The target was the cell fate regulator YmcA from Agrilactobacillus.

Target sequence: MDEDLKTQLAQLEPAVRLALDKLNTAIAKESVIQDYQKIEAQVQQNQHLQQVQADLKKAQREIVTYKRIDKTKAAQVATENADRLKQTLEQDPLTLAYRQSLMDANDILTYITGQFETKLAAIMAKEDH

Starting minibinder sequence: NDDDDSDNDGVSPKVKEDIDLLVDAIEVASSKAGGGSRKKKRKFNFSIARKAVRERRAKREKF

Predicted starting complex, target first:
Amino acid sequence: MDEDLKTQLAQLEPAVRLALDKLNTAIAKESVIQDYQKIEAQVQQNQHLQQVQADLKKAQREIVTYKRIDKTKAAQVATENADRLKQTLEQDPLTLAYRQSLMDANDILTYITGQFETKLAAIMAKEDH
Amino acid sequence: NDDDDSDNDGVSPKVKEDIDLLVDAIEVASSKAGGGSRKKKRKFNFSIARKAVRERRAKREKF
């Protein structure tokens, strides 16, 4: 899939590819996007949060594994462990800042995608005349 | 024929201009497509551009 997308991007008209690259560069310069990148870096360097995140991912994988092999009690224990780890993450102010910055970044990207789709749909309707 | 959207806070004028540039470039490329397959080529180009824009999104929440 990723290689298919790369191949499809290479097939775009050069002017379209250039305009897409220009748009993506402008998006990367948005303060909301840069603030997200700064907070993400802070999360990556926080050893406590990294350990809690790693333990949470392990617990989540254990839930899947235990359910698949019908170990219901072990799945319950892993679920309770995951819930405790989630609570630990949610109590940390850096986690809250991370989630807010991610939400703000995704809101910007959703708006941009919506504007693009609306404008393109208008052009497609116009060309049917 | 500009859409007046006064609640587009948080997105710089530069990004808005570059959206318009991308849409215009796709329109021009679609006009150069020959024959009766123009509609399918427009949908194909749109799908690729949409995927590429979405691949630039912030990573999914891990917490």

None of these binders was made or tested, so every structure and binding effect described here is a prediction.

## Trial 1: D7L, S47L, R54H

Here is what D7L, S47L and R54H did to the starting binder: they left its predicted affinity about the same. Binder positions 7 and 47 had no stable contact before or after. In the binder's second helix, Arg54 had only grazed the target's Thr113 and Glu117, whereas histidine rested against the first and hydrogen-bonded to the second. The closer fit brought no net benefit, and the starting design stayed.

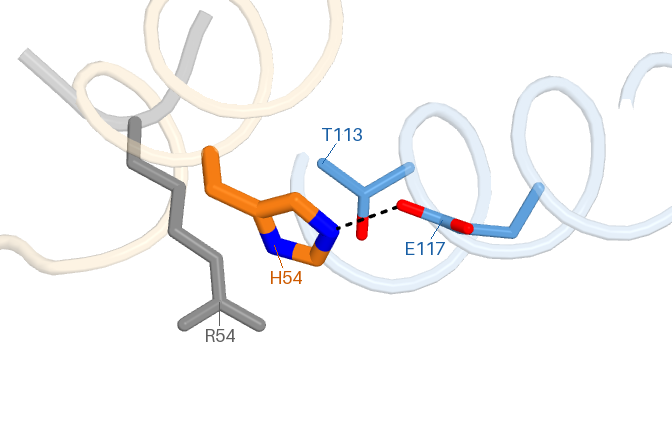
R54H beside target Thr113 and Glu117, with the old side chain gray, the new one orange and the target's residues blue. Dashes in these pictures mark polar contacts in a single prediction; the discussion ignores those that don't recur across predictions.

## Trial 2: D18Q, I19M, L22I

The D18Q, I19M and L22I variant was predicted to be a far worse binder than the starting design. In the binder's first helix, Asp18 had lain against target Lys22 and Leu23, while Ile19 and Leu22 covered a largely hydrophobic target patch including Leu20, Leu23, Ile112 and Phe116. The variant could not be placed reliably and was dropped. This patch may be sensitive to side-chain shape, although no single swap could be blamed.

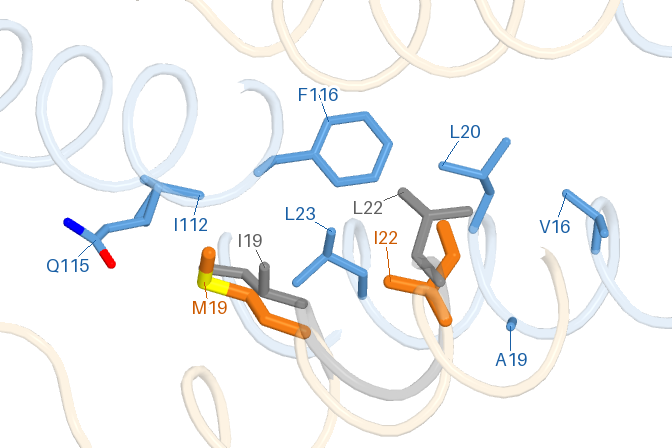
I19M and L22I near target Leu20, Leu23, Ile112 and Phe116.

## Trial 3: K59N, K62I

The K59N and K62I variant brought no real gain or loss in predicted binding. In the binder's tail, position 59 stayed at the edge of the interface. Lys62 had leaned on target Gln53; isoleucine reached Val43 and Tyr98, with backbone hydrogen bonds to Gln53 and Tyr98. Binder Phe63 lost its backbone bond to target Arg99, perhaps offsetting this. Neither swap was kept.

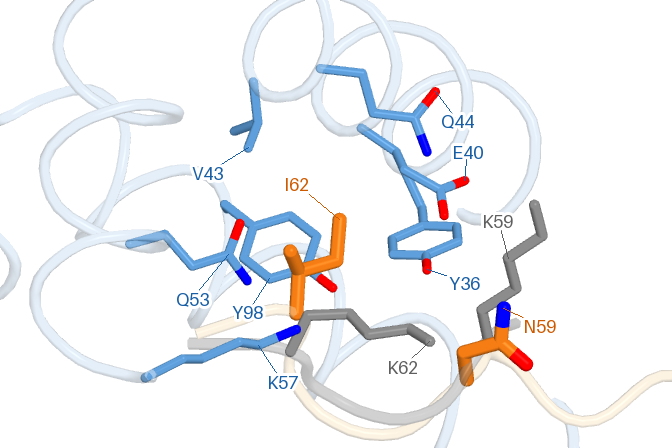
K62I and K59N with target Tyr36, Val43, Gln53 and Tyr98.

## Trial 4: K39R, S47L, R56A

Once K39R, S47L and R56A were made, predicted recognition of the target improved. In the binder's second helix, Arg39 formed a salt bridge with target Asp128, where lysine had found no lasting partner. Binder Leu47 stayed clear of the target, and Ala56 gave up arginine's contact with target Asn24. Elsewhere, binder Lys41 paired with target Glu13. Better charge pairing may have helped, but no swap was tried alone. All three were carried forward in the best design so far.

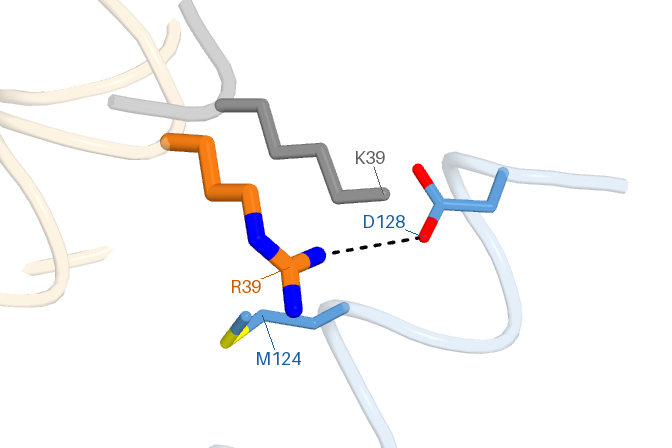
K39R with target Met124 and Asp128.

## Trial 5: K41M, F46L, R60F

Together, K41M, F46L and R60F lowered predicted affinity relative to the best design so far. Uncharged Met41 in the binder lost the salt bridge to target Glu13, and Leu46 lost the ring's contacts with target Phe116, Glu117 and Leu120. Binder position 60 also lost its backbone hydrogen bond to target Tyr98. Any of these losses could have mattered, and the swaps were discarded.

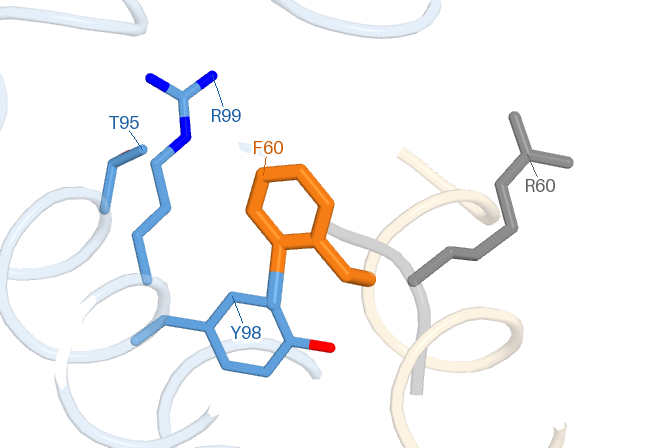
R60F near target Thr95, Tyr98 and Arg99, with the old binder laid onto the new pose.

## Trial 6: I48F, V53S

The I48F and V53S variant was modelled as a weaker binder than the best design so far and was set aside. Binder Ile48 had nestled against target Gln8, Leu9 and Leu12. With the binder now shifted, phenylalanine met Leu20, Leu23, Thr113 and Phe116 instead, and Ser53 lost valine's contact with target Ile27. The ring may have fitted poorly at isoleucine's site.

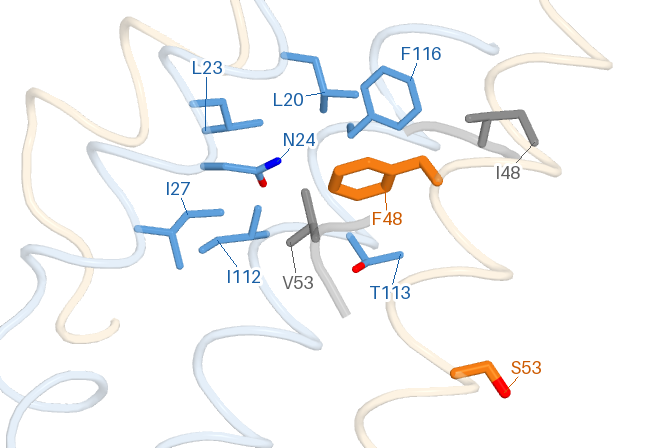
I48F and V53S with target Leu20, Leu23, Ile27 and Phe116.

## Trial 7: V53H, E61D, F63N

The V53H, E61D and F63N variant was one to drop, with far weaker predicted binding. Binder Phe63 had sat among target Val43, Leu49, Gln53, Leu89 and Thr95, a fairly hydrophobic site that small, polar asparagine did not hold. The shorter Asp61 lost the salt bridge to target Arg99, His53 left target Ile27, and the binder moved. Releasing the tail probably contributed to the decline.

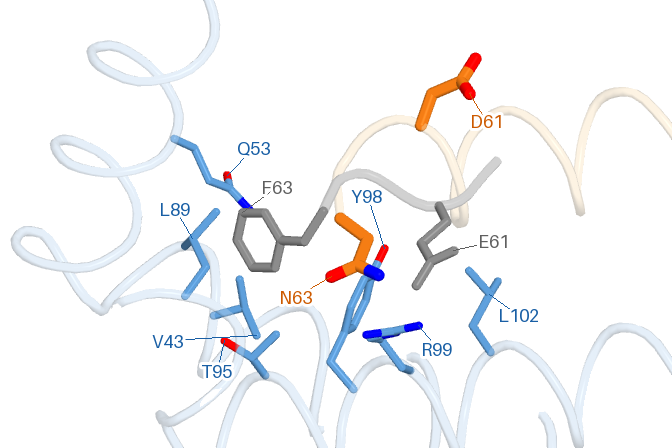
F63N and E61D with target Val43, Leu89, Thr95 and Arg99.

## Trial 8: R39A, R42W

With R39A and R42W made, predicted recognition continued essentially unaltered, and neither was adopted. The binder's arginines had formed salt bridges with target Asp128 and Glu127, respectively. Both bridges vanished, though Trp42 still touched target Met124. New packing of binder Val23 and Ile26 against target Leu120 may have compensated, or the bridges may have been worth little.

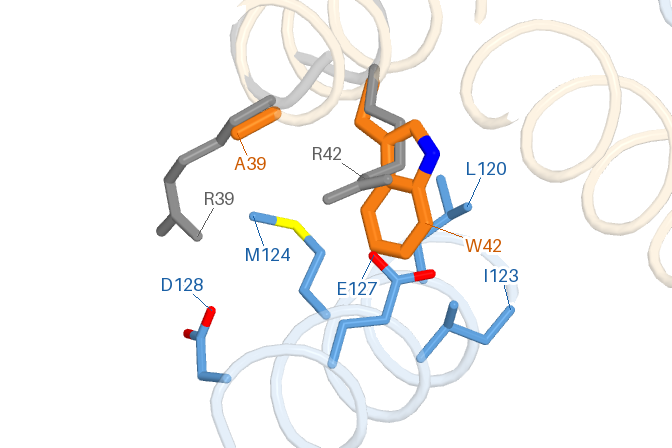
R42W and R39A with target Met124, Glu127 and Asp128.

## Trial 9: K16Q, E55D

K16Q and E55D kept computed affinity roughly where it was. Binder Gln16 hydrogen-bonded to target Tyr111, which lysine had only brushed. The shorter Asp55 stayed on target Leu5 while escaping the like charge of target Asp2. Lost packing by binder Val11 and Leu21 may have cancelled these gains, and the best design so far stood.

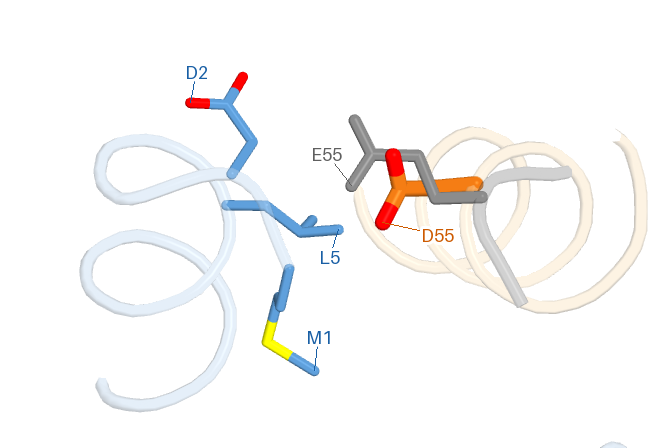
E55D with target Met1, Asp2 and Leu5.

## Trial 10: S12I, I26E, A58E

The S12I, I26E and A58E variant was predicted to bind far worse than the best design so far and was rejected. Binder Ser12 had hydrogen-bonded to target Glu30, Ile26 had covered target Val16 and Phe116, and Ala58 had made only glancing contact. No dependable bound arrangement emerged. Removing a hydroxyl and putting charge against a hydrophobic surface were both plausible causes.

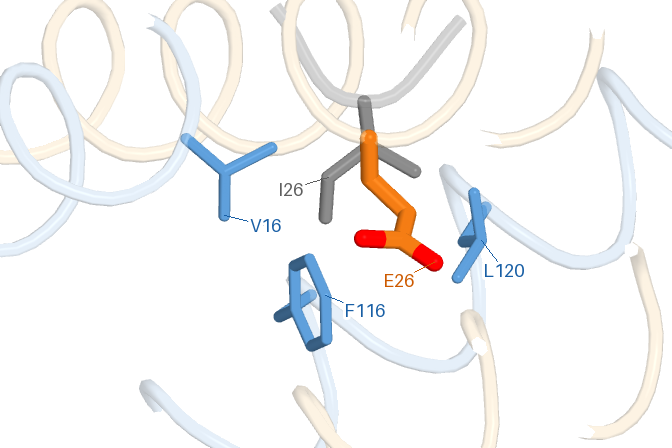
I26E with target Val16, Phe116 and Leu120.

## Trial 11: R38E, A52Y

The R38E and A52Y variant was a discard, expected to bind less well. Binder Glu38 lost arginine's faint contact with target Glu127, an acid it would tend to repel. Tyr52 pressed against target Met1, Leu5, Leu9, Leu20 and Asn24, where alanine had hardly reached. However, binder Arg57 lost its hold on target Asn24, Ile27 and Ala28, so the bulky ring may have disrupted more than it added.

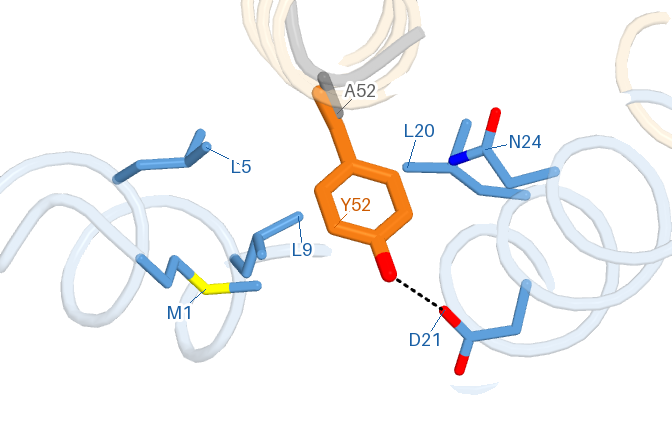
A52Y with target Leu5, Leu9, Leu20 and Asn24.

## Trial 12: R39A, F44L, A52L

After R39A, F44L and A52L, modelled recognition was much the same, and the swaps were left behind. The binder shifted, moving its position 44 from target Gln11 to Leu12, while Leu52, like alanine, only skimmed the surface. Binder position 39 again lost its bridge to target Asp128, but Arg38 took over that partner, suggesting that neighbouring charges could substitute for one another.

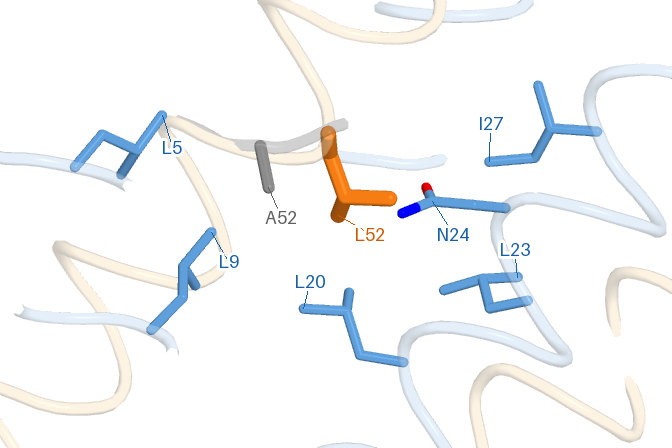
A52L with target Leu20, Leu23, Asn24 and Ile27.

## Trial 13: I48M, A49M, K59I

The effect of I48M, A49M and K59I was to lower predicted affinity, so none was retained. Binder Met48 kept target Leu12 but traded Gln8 and Leu9 for Val16. Met49 left target Leu20 and spread across Phe116, Glu117 and Leu120, while formerly peripheral position 59 settled on target Asn24 and Ile27. The binder had shifted, possibly pushed into a poorer fit by the longer methionines.

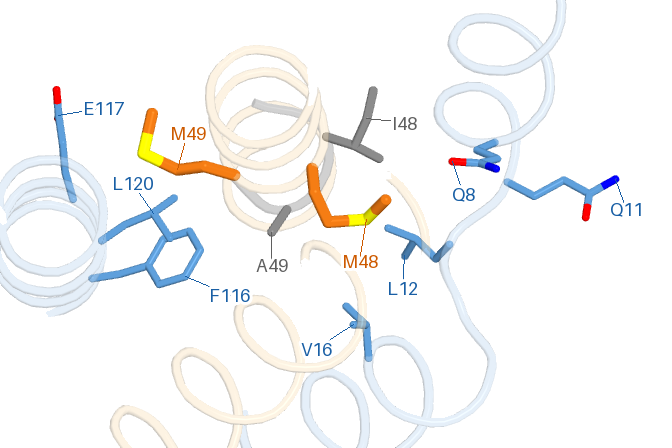
I48M and A49M near target Leu12, Val16, Phe116 and Leu120, with the old binder laid onto the new pose.

## Trial 14: E55K, F63A

The E55K and F63A variant was computed to be a poorer binder than the best design so far and was dropped. Binder Lys55 kept its contact with target Leu5 and removed the like-charge pairing with target Asp2. Ala63 lost all the ring's contacts around target Val43 and Leu89, making it the likelier cause, although binder Arg57 also came loose.

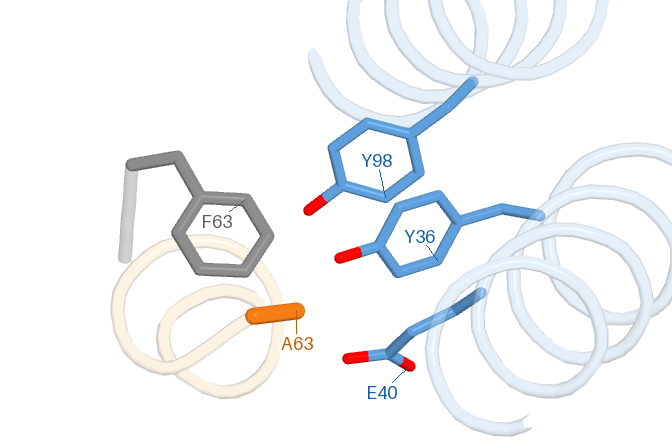
F63A near target Tyr36, Glu40 and Tyr98, with the old binder laid onto the new pose.

## Trial 15: D9A, R38E, K62A

The D9A, R38E and K62A variant was not a keeper, as its predicted binding was weaker. Binder Lys62 had formed a salt bridge with target Glu40 and backbone hydrogen bonds with Gln53 and Tyr98; alanine merely grazed Gln53. Ala9 lost target Tyr111, and Glu38 again withdrew from target Glu127. The loosened tail and the charge reversal were both possible causes.

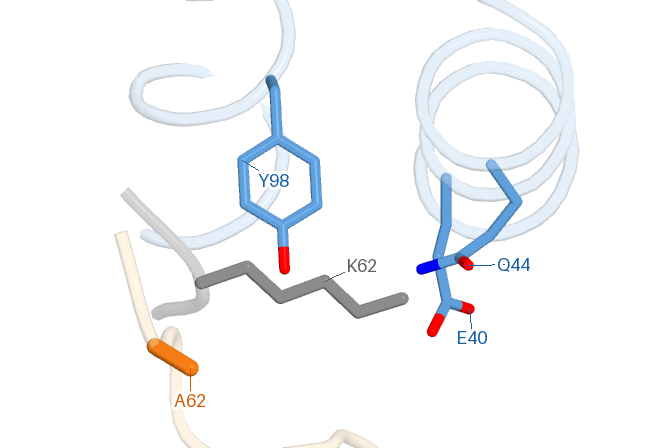
K62A with target Glu40, Gln44 and Tyr98.

## Trial 16: A25R, E55K

When A25R and E55K were made, predicted recognition hardly changed, and neither was carried forward. Binder Arg25 extended alanine's contact with target Val16 to Ala15 and Ala19, while Lys55 sat only loosely by target Met1 and Leu5. That E55K was tolerated here strengthened the suspicion against F63A in trial 14.

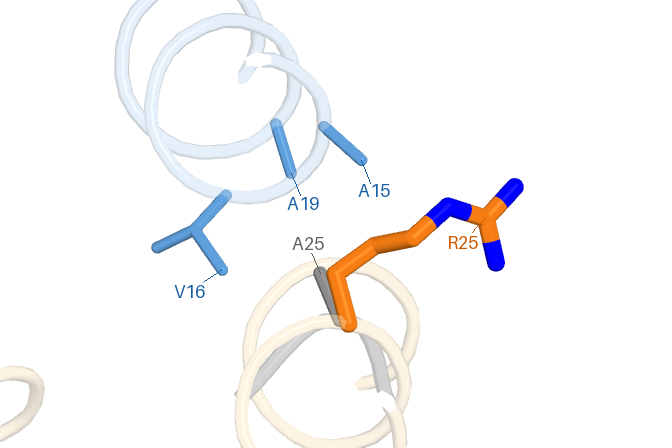
A25R with target Ala15, Val16 and Ala19.

## Trial 17: K43A, R57Q

Here is what K43A and R57Q did: they raised predicted affinity. Binder position 43 had no lasting contact in either form. Gln57 kept arginine's hydrogen bond to the backbone of target Asn24 and its packing against Ile27, Ala28 and Ile33. It gave up target Leu109 but bonded through its own backbone to Gln37. A shorter, neutral side chain may have suited this site, though K43A could also have contributed. Both joined the best design so far.

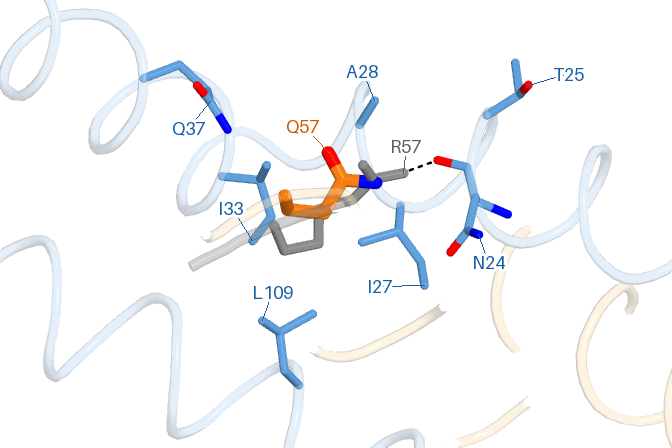
R57Q with target Asn24, Ile27, Ala28, Ile33 and Gln37.

## Trial 18: K14Q, I48K

The K14Q and I48K variant was predicted to be a far weaker binder than the best design so far and was rejected. Binder Gln14 removed a like charge near target Lys22, which would ordinarily help. Lys48, however, lost target Gln8 and brought a charged side chain against Leu9 and Leu12. Shielding that charge from water was probably costly.

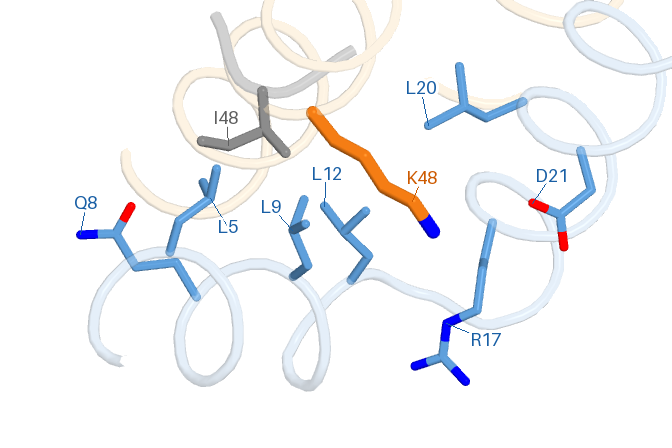
I48K with target Gln8, Leu9 and Leu12.

## Trial 19: F46Y, I48K, R54H

The F46Y, I48K and R54H variant was another to drop, with a large fall in predicted binding. Binder Tyr46 kept target Leu120 but lost Phe116 and Glu117, Lys48 made no stable contact, and His54 lost arginine's hydrogen bond to target Thr110. I48K was the common suspect in this trial and the previous one, though it was never tried alone.

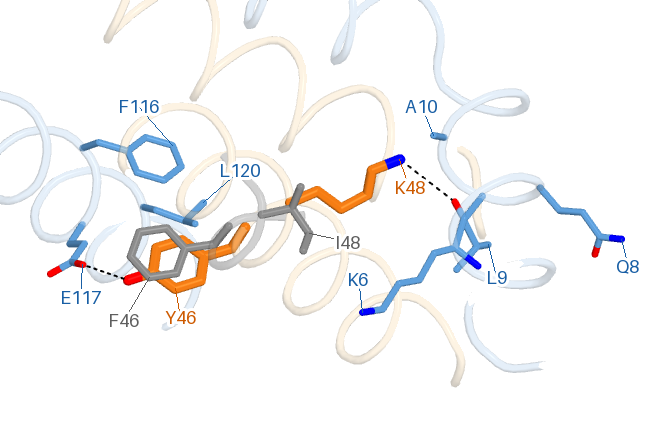
F46Y and I48K with target Gln8, Leu9, Phe116 and Leu120.

## The final design

The best design overall came from trial 17. It carried K39R, K43A, S47L, R56A and R57Q, and was predicted to bind far better than the start, with a confidently modelled interface.

Final sequence: NDDDDSDNDGVSPKVKEDIDLLVDAIEVASSKAGGGSRRKKRAFNFLIARKAVREAQAKREKF

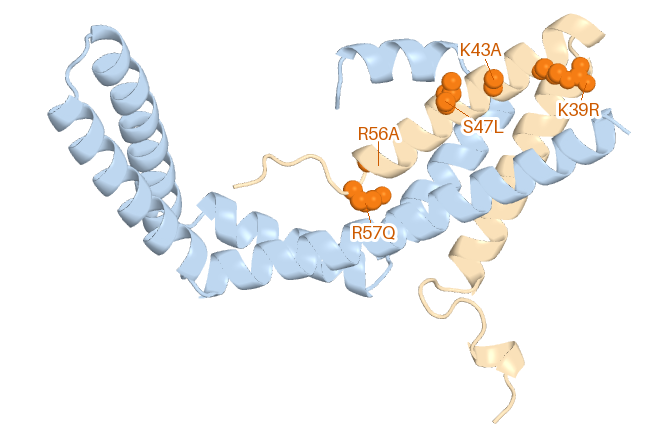
The final complex, with the target pale blue, the binder pale orange and the side chains that differ from the start as orange spheres.

## What this target wants

The predictions favored closely fitting hydrophobic side chains on both binder helices. Ile19, Leu22 and Ile26 covered the target surface around Val16, Leu20, Leu23 and Phe116. Phe46 lay against target Phe116 and Leu120, and Ile48 against target Leu9 and Leu12. In the tail, they favored aromatic Phe63 beside target Val43 and Leu89. Because swaps always came in groups, each of these preferences is an inference.

Around this core, the favored design placed polar side chains: Ser12 at target Glu30, Asp20 at target Lys119, and Gln57 at target Asn24 and Gln37. Basic residues at binder positions 39, 41 and 42 met target acids, though individual bridges appeared replaceable.

The predictions argued against variants with charge at binder positions 26 or 48, an acid at 38, reshaped side chains in the hydrophobic core, tyrosine at 52, or a small residue at 63. Added contacts often brought no predicted gain, especially when the binder shifted or lost its hold elsewhere.